Interviewer: What surface does this 73-residue minibinder cover on its target, an Fe2OG dioxygenase domain-containing protein?

Designer: A largely hydrophobic face of β-strands, bordered by loops. All structures and binding outcomes here come from prediction, not measurement.

Interviewer: The target sequence is: MKRFLHYITTKFEDGRQSGGYKKLTLFYSKLLKADAYLLYYPEGSSIPPHIDNIESGKHYRLNIEIKRAEAGGIFYSEDTVFDIGRVVLFRPDINLHRVSRINKGSRLVLSFGKVV

The starting binder, our first baseline, is: MKFNVDEKELAKFVKENLSLEEAELFFRALYLVYKLAGYDDEETKKALRELAREVFPDWTDEELKEFYKKYFN

Modelled complex:
């Protein structure tokens, strides 16, 4: 009980990749094969180039940039389904992707994933 | 529907780190992603209204109602 409350009240966890960004899980549903989390990029953080492999299915990721860094913090992906700046839909399971270093300010992204 | 996070900590984060404009985008985006995930619409609206109350504790009921109407239908 207290361990779960402590874990839940922790604002953010370190991201899976190195680079200093943080992750907060908003929901995860095995039934819906969907998740959402907040990605917080403090000044100086980044995400190195990587692919998020999966065993089966197709992983689609919708990123909505809530707070834009004043400088840096640019998202790059080999390919995207849809990209209009603040809103990007892509497949992290097959595309090398990264976020450049936050040079000034901070970046906040609401990220929704679904496996089909 | 339930959030897998402490709602008071989430509200505190939003209040301390986002402008009003950014917070409005945050609530619009949250509603959209929960809807896309297939969560119940009425439960989602209820949960997001409760979160908005925590983020904007000094708003009147009318201000919250207008915010809810504008962004949650």
């Amino acid at each position: 009980m207290k361990r779960f409350l402590h874990y839940i009240t922790t604002k953010f966890e370190d991201g899976r990749q190195s680079g200093g960004y943080k992750k907060l899980t908003l929901f995860y549903s095995k039934l819906l094969k969907a998740d959402a989390y907040l990605l917080y990029y403090p000044e100086g953080s980044s995400i190195p180039p990587h692919i998020d492999n999966i065993e089966s299915g197709k992983h689609y990721r919708l990123n909505i940039e809530i707070k834009r860094a004043e400088a840096g913090g640019i998202f790059y992906s080999e390919d995207t389904v849809f990209d209009i700046g603040r809103v990007v839909l892509f497949r992290p399971d097959i595309n090398l992707h990264r976020v450049s270093r936050i040079n000034k300010g901070s970046r906040l992204v609401l990220s929704f994933g679904k496996v089909v | 529907m339930k959030f897998n996070v402490d709602e008071k900590e989430l509200a505190k984060f939003v209040k301390e780190n986002l402008s009003l404009e950014e917070a409005e985008l945050f609530f619009r985006a949250l509603y959209l992603v929960y809807k896309l995930a297939g969560y119940d619409d009425e439960e989602t609206k209820k949960a997001l209204r409760e979160l908005a109350r925590e983020v904007f504790p000094d708003w009147t009921d009318e201000e919250l109602k207008e915010f809810y109407k504008k962004y949650f239908n």

Is the Glu22His design a weaker or stronger partner? Glu22, on the binder's second helix, forms a salt bridge with target Lys67.

Designer: Much weaker, the prediction suggests. No reliable pose emerges, probably because mostly neutral histidine cannot replace the negative charge facing that lysine.

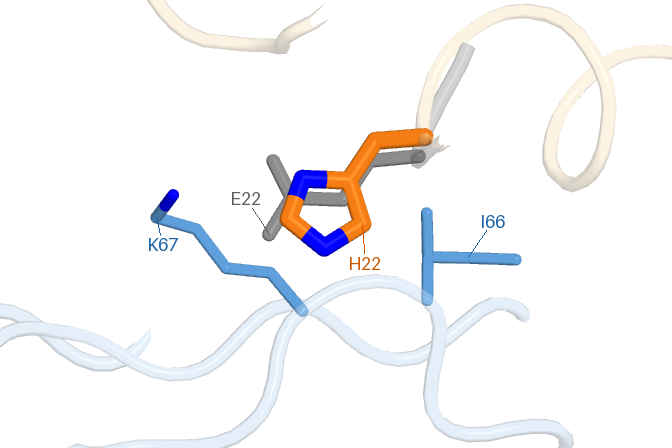
Glu22His overlaid on the earlier pose, with the old side chain gray, the new one orange, and target Ile66 and Lys67 blue. Dashes in these pictures mark polar contacts in a single prediction; the discussion ignores those that don't recur across predictions.

Interviewer: On that helix, Tyr34 rests against target Phe27, and Leu36 against target Phe112. Suppose Tyr34Lys and Leu36Asp are both present. Is the binder poorer?

Designer: Yes, it is predicted to be poorer, and its placement is uncertain. Charges probably suit these aromatic neighbours badly, though neither substitution can be blamed individually.

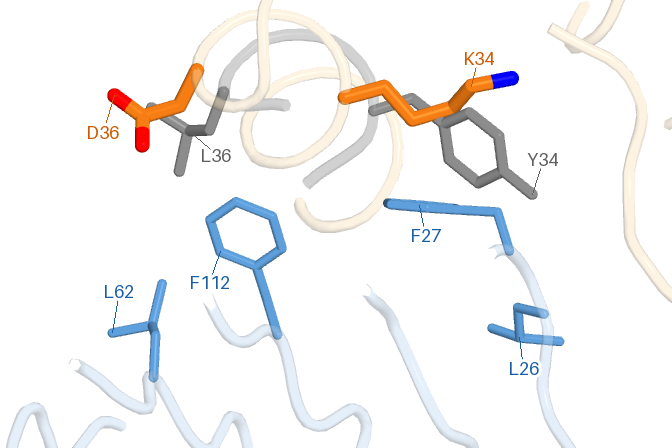
Tyr34Lys and Leu36Asp with target Leu26, Phe27, Leu62 and Phe112.

Interviewer: Leu30, mid-helix, contacts target Leu110. Does Leu30Met bind better than the baseline?

Designer: No, worse in the model, with no dependable pose. Methionine is also hydrophobic, so leucine's branched, less flexible shape may matter.

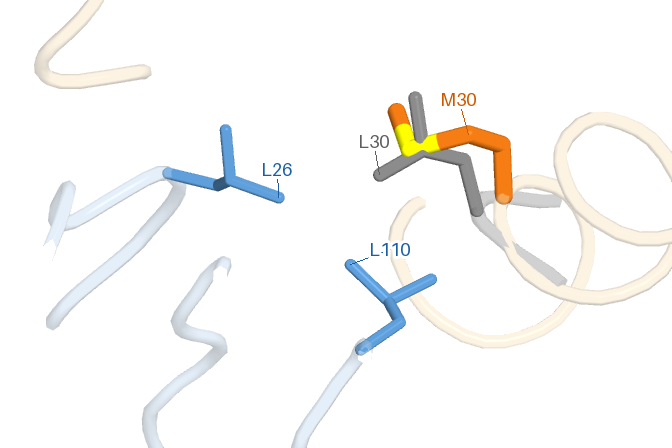
Leu30Met with target Leu26 and Leu110.

Interviewer: Asp6, in the binder's first helix, has no steady contact, while Tyr39, in a loop, meets target Phe27 and Leu32. Is binding enhanced by Asp6Ser with Tyr39Phe?

Designer: Yes, predicted binding is greatly enhanced, and this becomes the baseline. Ser6 grazes target Ile8, and Phe39 keeps only target Phe27. Binder Asn4 loses its backbone hydrogen bond to target Leu26, and binder Phe26 loses target Leu110. Shedding a charge and a hydroxyl may suit this greasy surface, but the credit belongs to the pair.

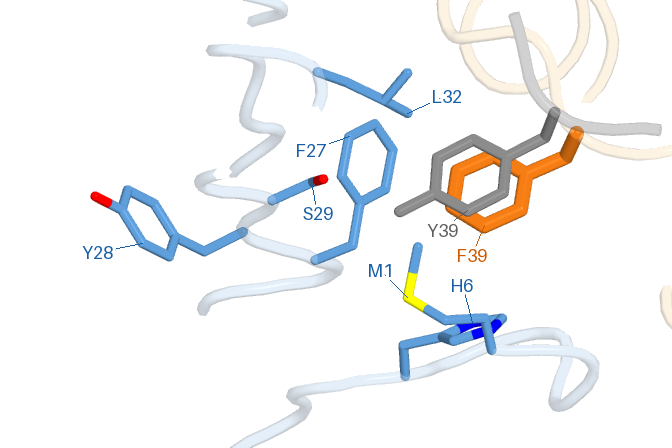
Tyr39Phe with target residues including His6, Phe27 and Leu32.

Interviewer: Does Tyr31Phe improve affinity? Tyr31, on the second helix, has no consistent target contact.

Designer: No, computed affinity is steady, so the baseline stays. Phe31 makes no lasting contact either, although binder Val5 picks up target Thr10. The hydroxyl seems unimportant here.

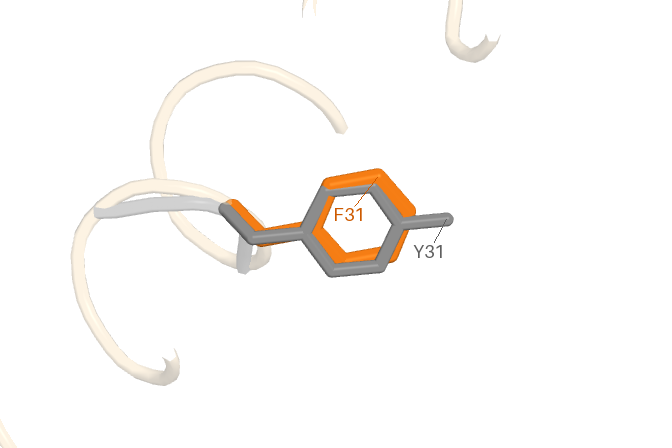
Tyr31Phe, with no target residue close enough to draw.

Interviewer: The binder's Phe26, on the same helix, touches target Leu38 and Ile66. Is Phe26Leu a weaker or stronger partner?

Designer: Weaker, by prediction. The leucine retains target Ile66 but loses Leu38, suggesting that the larger ring is needed to reach it.

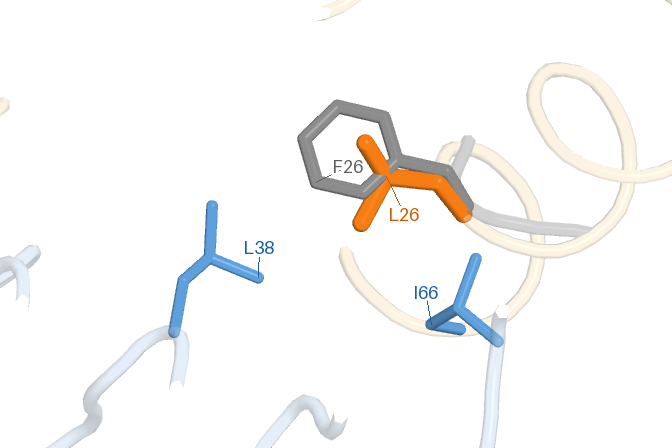
Phe26Leu with target Leu38 and Ile66.

Interviewer: Ala47, in the binder's third helix, lies against target Phe4. Would Ala47Trp make a poorer binder?

Designer: No, a better one in the model, and it becomes the baseline. The pose shifts, yet Trp47 has no steady target contact in this prediction. Its bulk may favor a different seating, but direct contacts don't explain the gain.

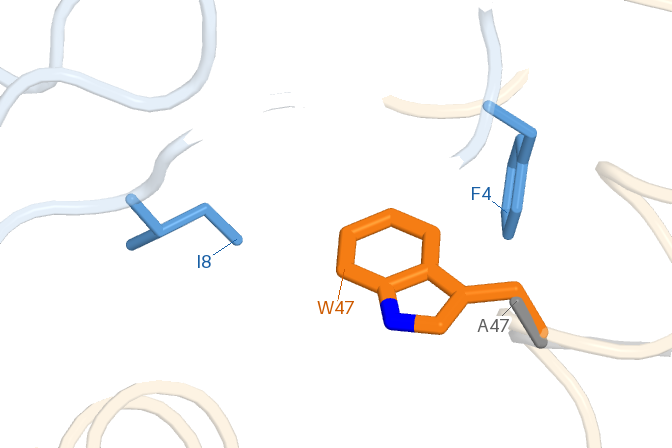
Ala47Trp with target Phe4 and Ile8.

Interviewer: The binder's Leu32, on the second helix, just brushes target Ile64. Does Leu32Phe beat the baseline?

Designer: No, they're predicted to be on par, so it isn't kept. The ring skims target Leu62 and Ile64, and binder Trp47 gains target Ile8. Such glancing contact probably buries little extra surface.

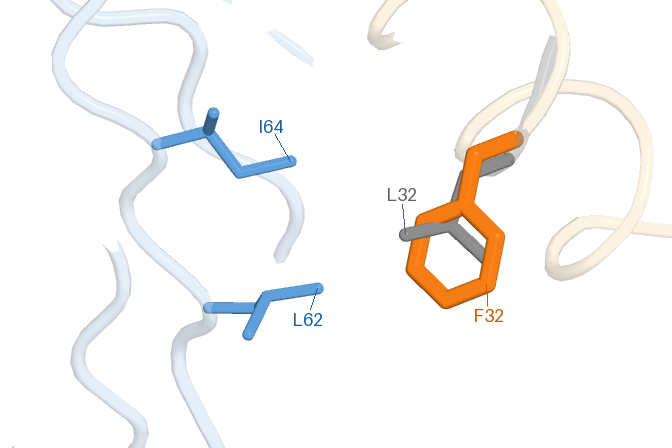
Leu32Phe with target Leu62 and Ile64.

Interviewer: Phe13, in the binder's first helix, contacts target Phe12, Tyr40 and Leu108. Binder Phe39 now meets target Phe4, His6 and Phe27. Is binding enhanced by Phe13Tyr with Phe39Arg?

Designer: No, modelled binding is sharply diminished. Tyr13 keeps only target Leu108, and Arg39 holds nothing steadily. The pose moves, binder Glu22 loses its salt bridge, and binder Phe26 loses target Leu38. Added polarity may disturb both aromatic clusters, but this design cannot separate the effects.

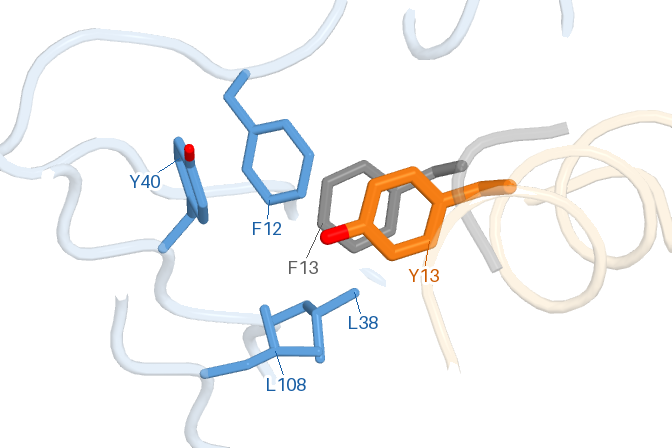
Phe13Tyr with target Phe12, Leu38, Tyr40 and Leu108.

Interviewer: Phe3, in the binder's opening loop, has no stable target contact. Does Phe3Leu improve affinity?

Designer: Yes, predicted affinity improves, giving a new baseline. Leu3 has no stable contact either, and binder Phe26 loses target Ile66, so the contacts leave this gain unexplained.

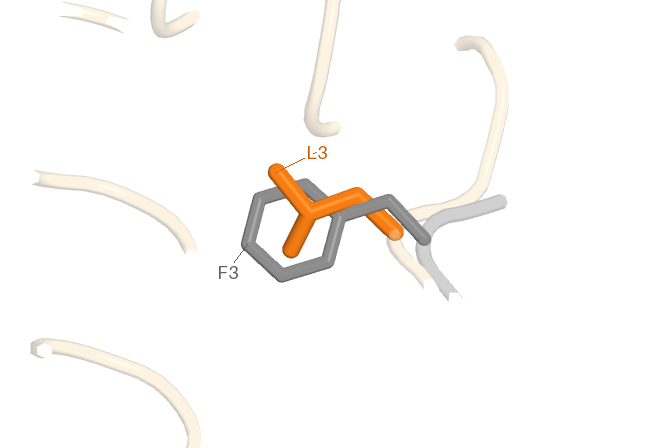
Phe3Leu, with no target residue near enough to show.

Interviewer: Binder Glu22 still pairs with target Lys67. Is Glu22Lys a weaker or stronger partner?

Designer: Far weaker, it appears from the model. Lys22 still touches target Lys67, and binder Phe13 gains target Leu38, but the salt bridge is gone and like charges meet. Together with histidine, this points to a need for negative charge.

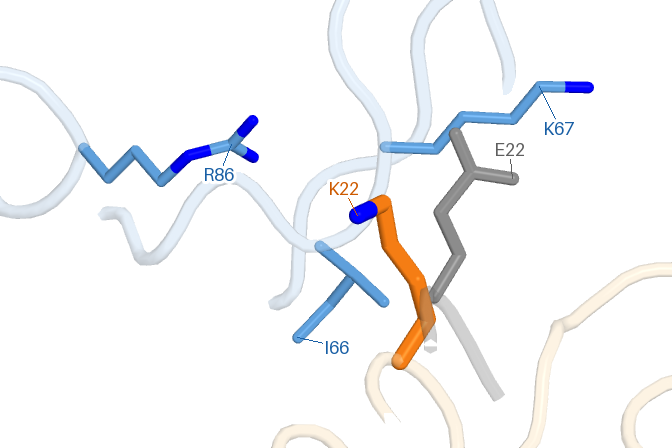
Glu22Lys with target Ile66, Lys67 and Arg86.

Interviewer: Binder Phe26 now rests on target Leu38 alone. Suppose we have Phe26Arg. Is the binder poorer?

Designer: Yes, predicted to be much poorer, with no trustworthy pose. Arginine has length, but burying its charge among hydrophobic strand residues is probably costly.

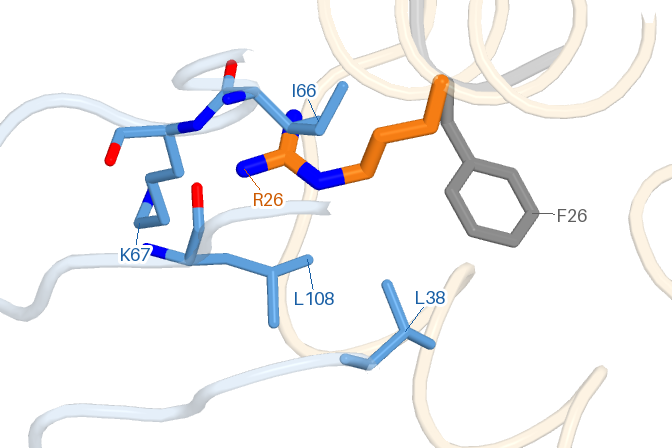
Phe26Arg overlaid on the earlier pose, with target Leu38, Ile66, Lys67 and Leu108.

Interviewer: Is Phe39Gly better than the baseline, where that loop ring touches target Phe4, His6 and Phe27?

Designer: No, it's a far poorer binder by prediction, and the model cannot place it confidently. Glycine removes the ring, presumably emptying that aromatic cluster, and may loosen the loop.

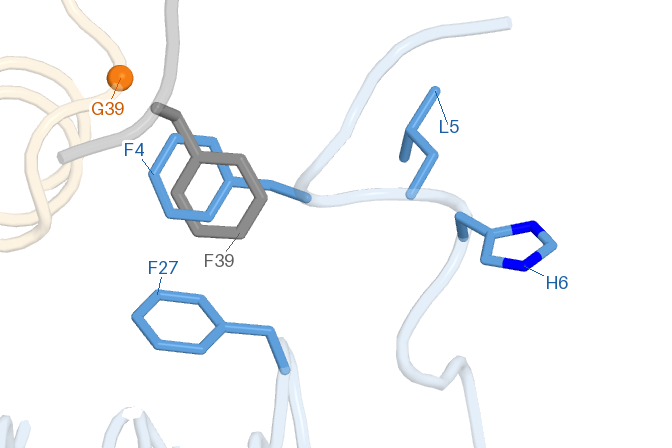
Phe39Gly with target Phe4, Leu5, His6 and Phe27.

Interviewer: Thr44, in the binder's third helix, lightly touches target Phe4. Is binding enhanced by Thr44Asp?

Designer: No, it is expected to be greatly diminished. Asp44 grazes target Leu5, while binder Phe26 regains target Ile66 and binder Phe39 regains target Leu32. Those additions don't explain the drop, but a charge beside the hydrophobic loop might.

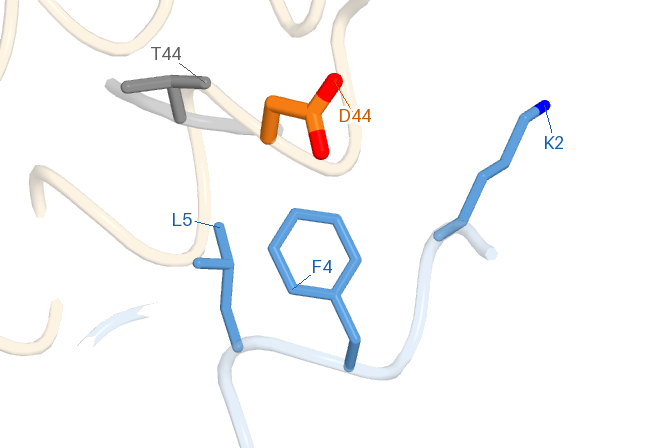
Thr44Asp with target Lys2, Phe4 and Leu5.

Interviewer: Does Phe39Arg by itself improve affinity, replacing the ring against target Phe4, His6 and Phe27?

Designer: No, computed affinity drops steeply, leaving no convincing pose. This substitution could therefore account for the earlier paired loss, though Phe13Tyr alone remains untested. As with glycine, the missing aromatic packing is the likely cause.

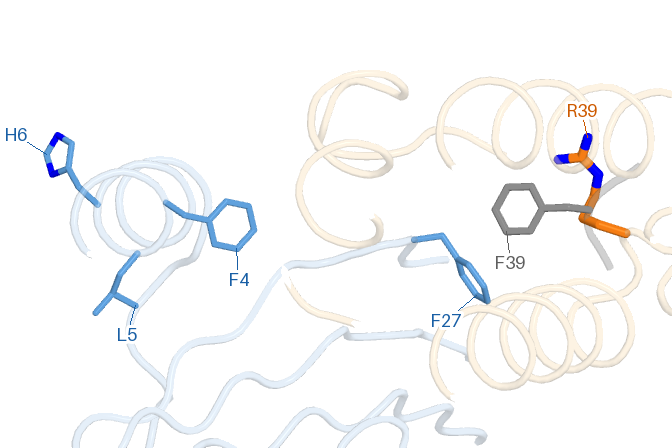
Phe39Arg with target Phe4, Leu5, His6 and Phe27.

Interviewer: Next door in the binder's loop, Asp40 has no steady target contact. Is Asp40Met a weaker or stronger partner?

Designer: Much weaker in the prediction. Met40 finds no lasting contact, and the pose shifts. Binder Glu9 gains a salt bridge to target Lys11, and binder Phe13 and Leu18 gain target Ile8 and Ile66, respectively. However, binder Tyr34, Phe39 and Trp47 all lose target His6. Aspartate may help shape the loop and the start of the next helix.

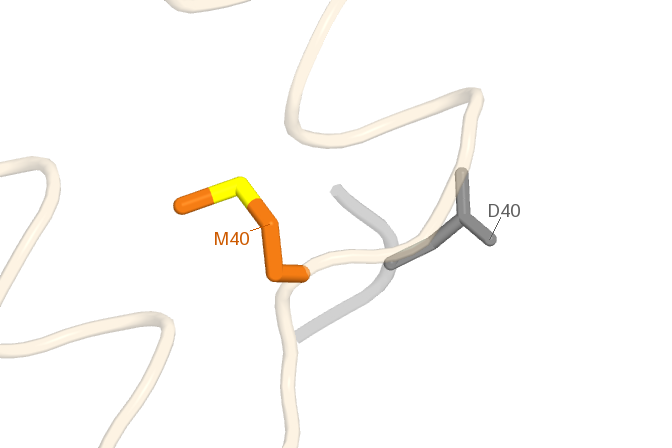
Asp40Met, with no target residue within drawing range.

Interviewer: Would Phe26Ser, at the binder position touching target Leu38, make a poorer binder?

Designer: Yes, a far poorer one computationally, with no reliable placement. Serine is small and polar. Taken with leucine and arginine, it suggests this site needs both bulk and hydrophobicity.

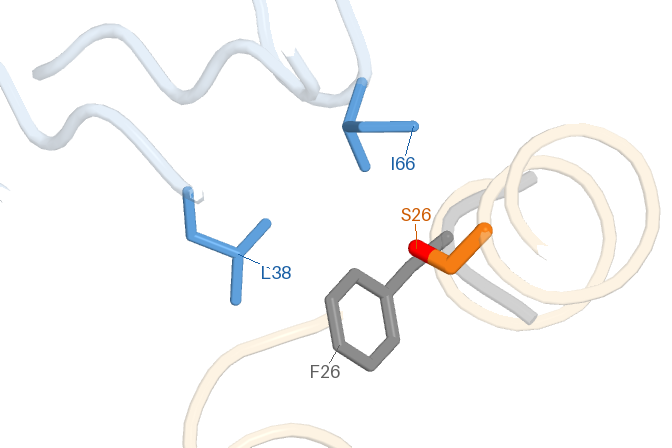
Phe26Ser with target Leu38 and Ile66.

Interviewer: Which design is best overall?

Designer: The one carrying Phe3Leu, Asp6Ser, Tyr39Phe and Ala47Trp. It is predicted to bind far better than the start, with a confident interface in which Trp47 now rests against target Phe4, His6 and Ile8.

Its sequence is: MKLNVSEKELAKFVKENLSLEEAELFFRALYLVYKLAGFDDEETKKWLRELAREVFPDWTDEELKEFYKKYFN

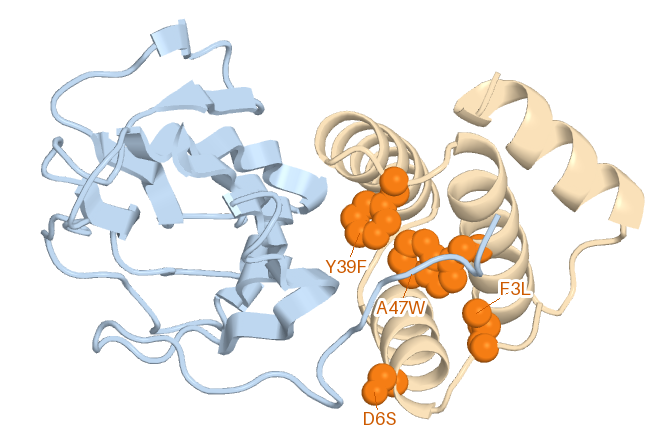
The final complex, with the target pale blue, the binder pale orange, and side chains that differ from the start as orange spheres.

Interviewer: What does this target want from a binder?

Designer: The predictions favor a hydrophobic helix across the strands, with binder Phe26 on target Leu38, binder Leu30 on target Leu110, and binder Val33, Tyr34, Leu36 and Ala37 covering target Phe27 and Phe112. At one end, they favor an acid at binder position 22 facing target Lys67, with binder Phe13 against target Phe12, Tyr40 and Leu108. At the other, they favor aromatics at binder positions 39 and 47 against the target's Phe4 and His6 loop.

Binder positions 31 and 32 appear to tolerate phenylalanine without benefit. The predictions argue against shrinking or charging the rings at binder positions 26 and 39, removing the acid at 22, or putting aspartate at 44. They also favor keeping binder Asp40 and choosing Leu3, though neither steadily touches the target.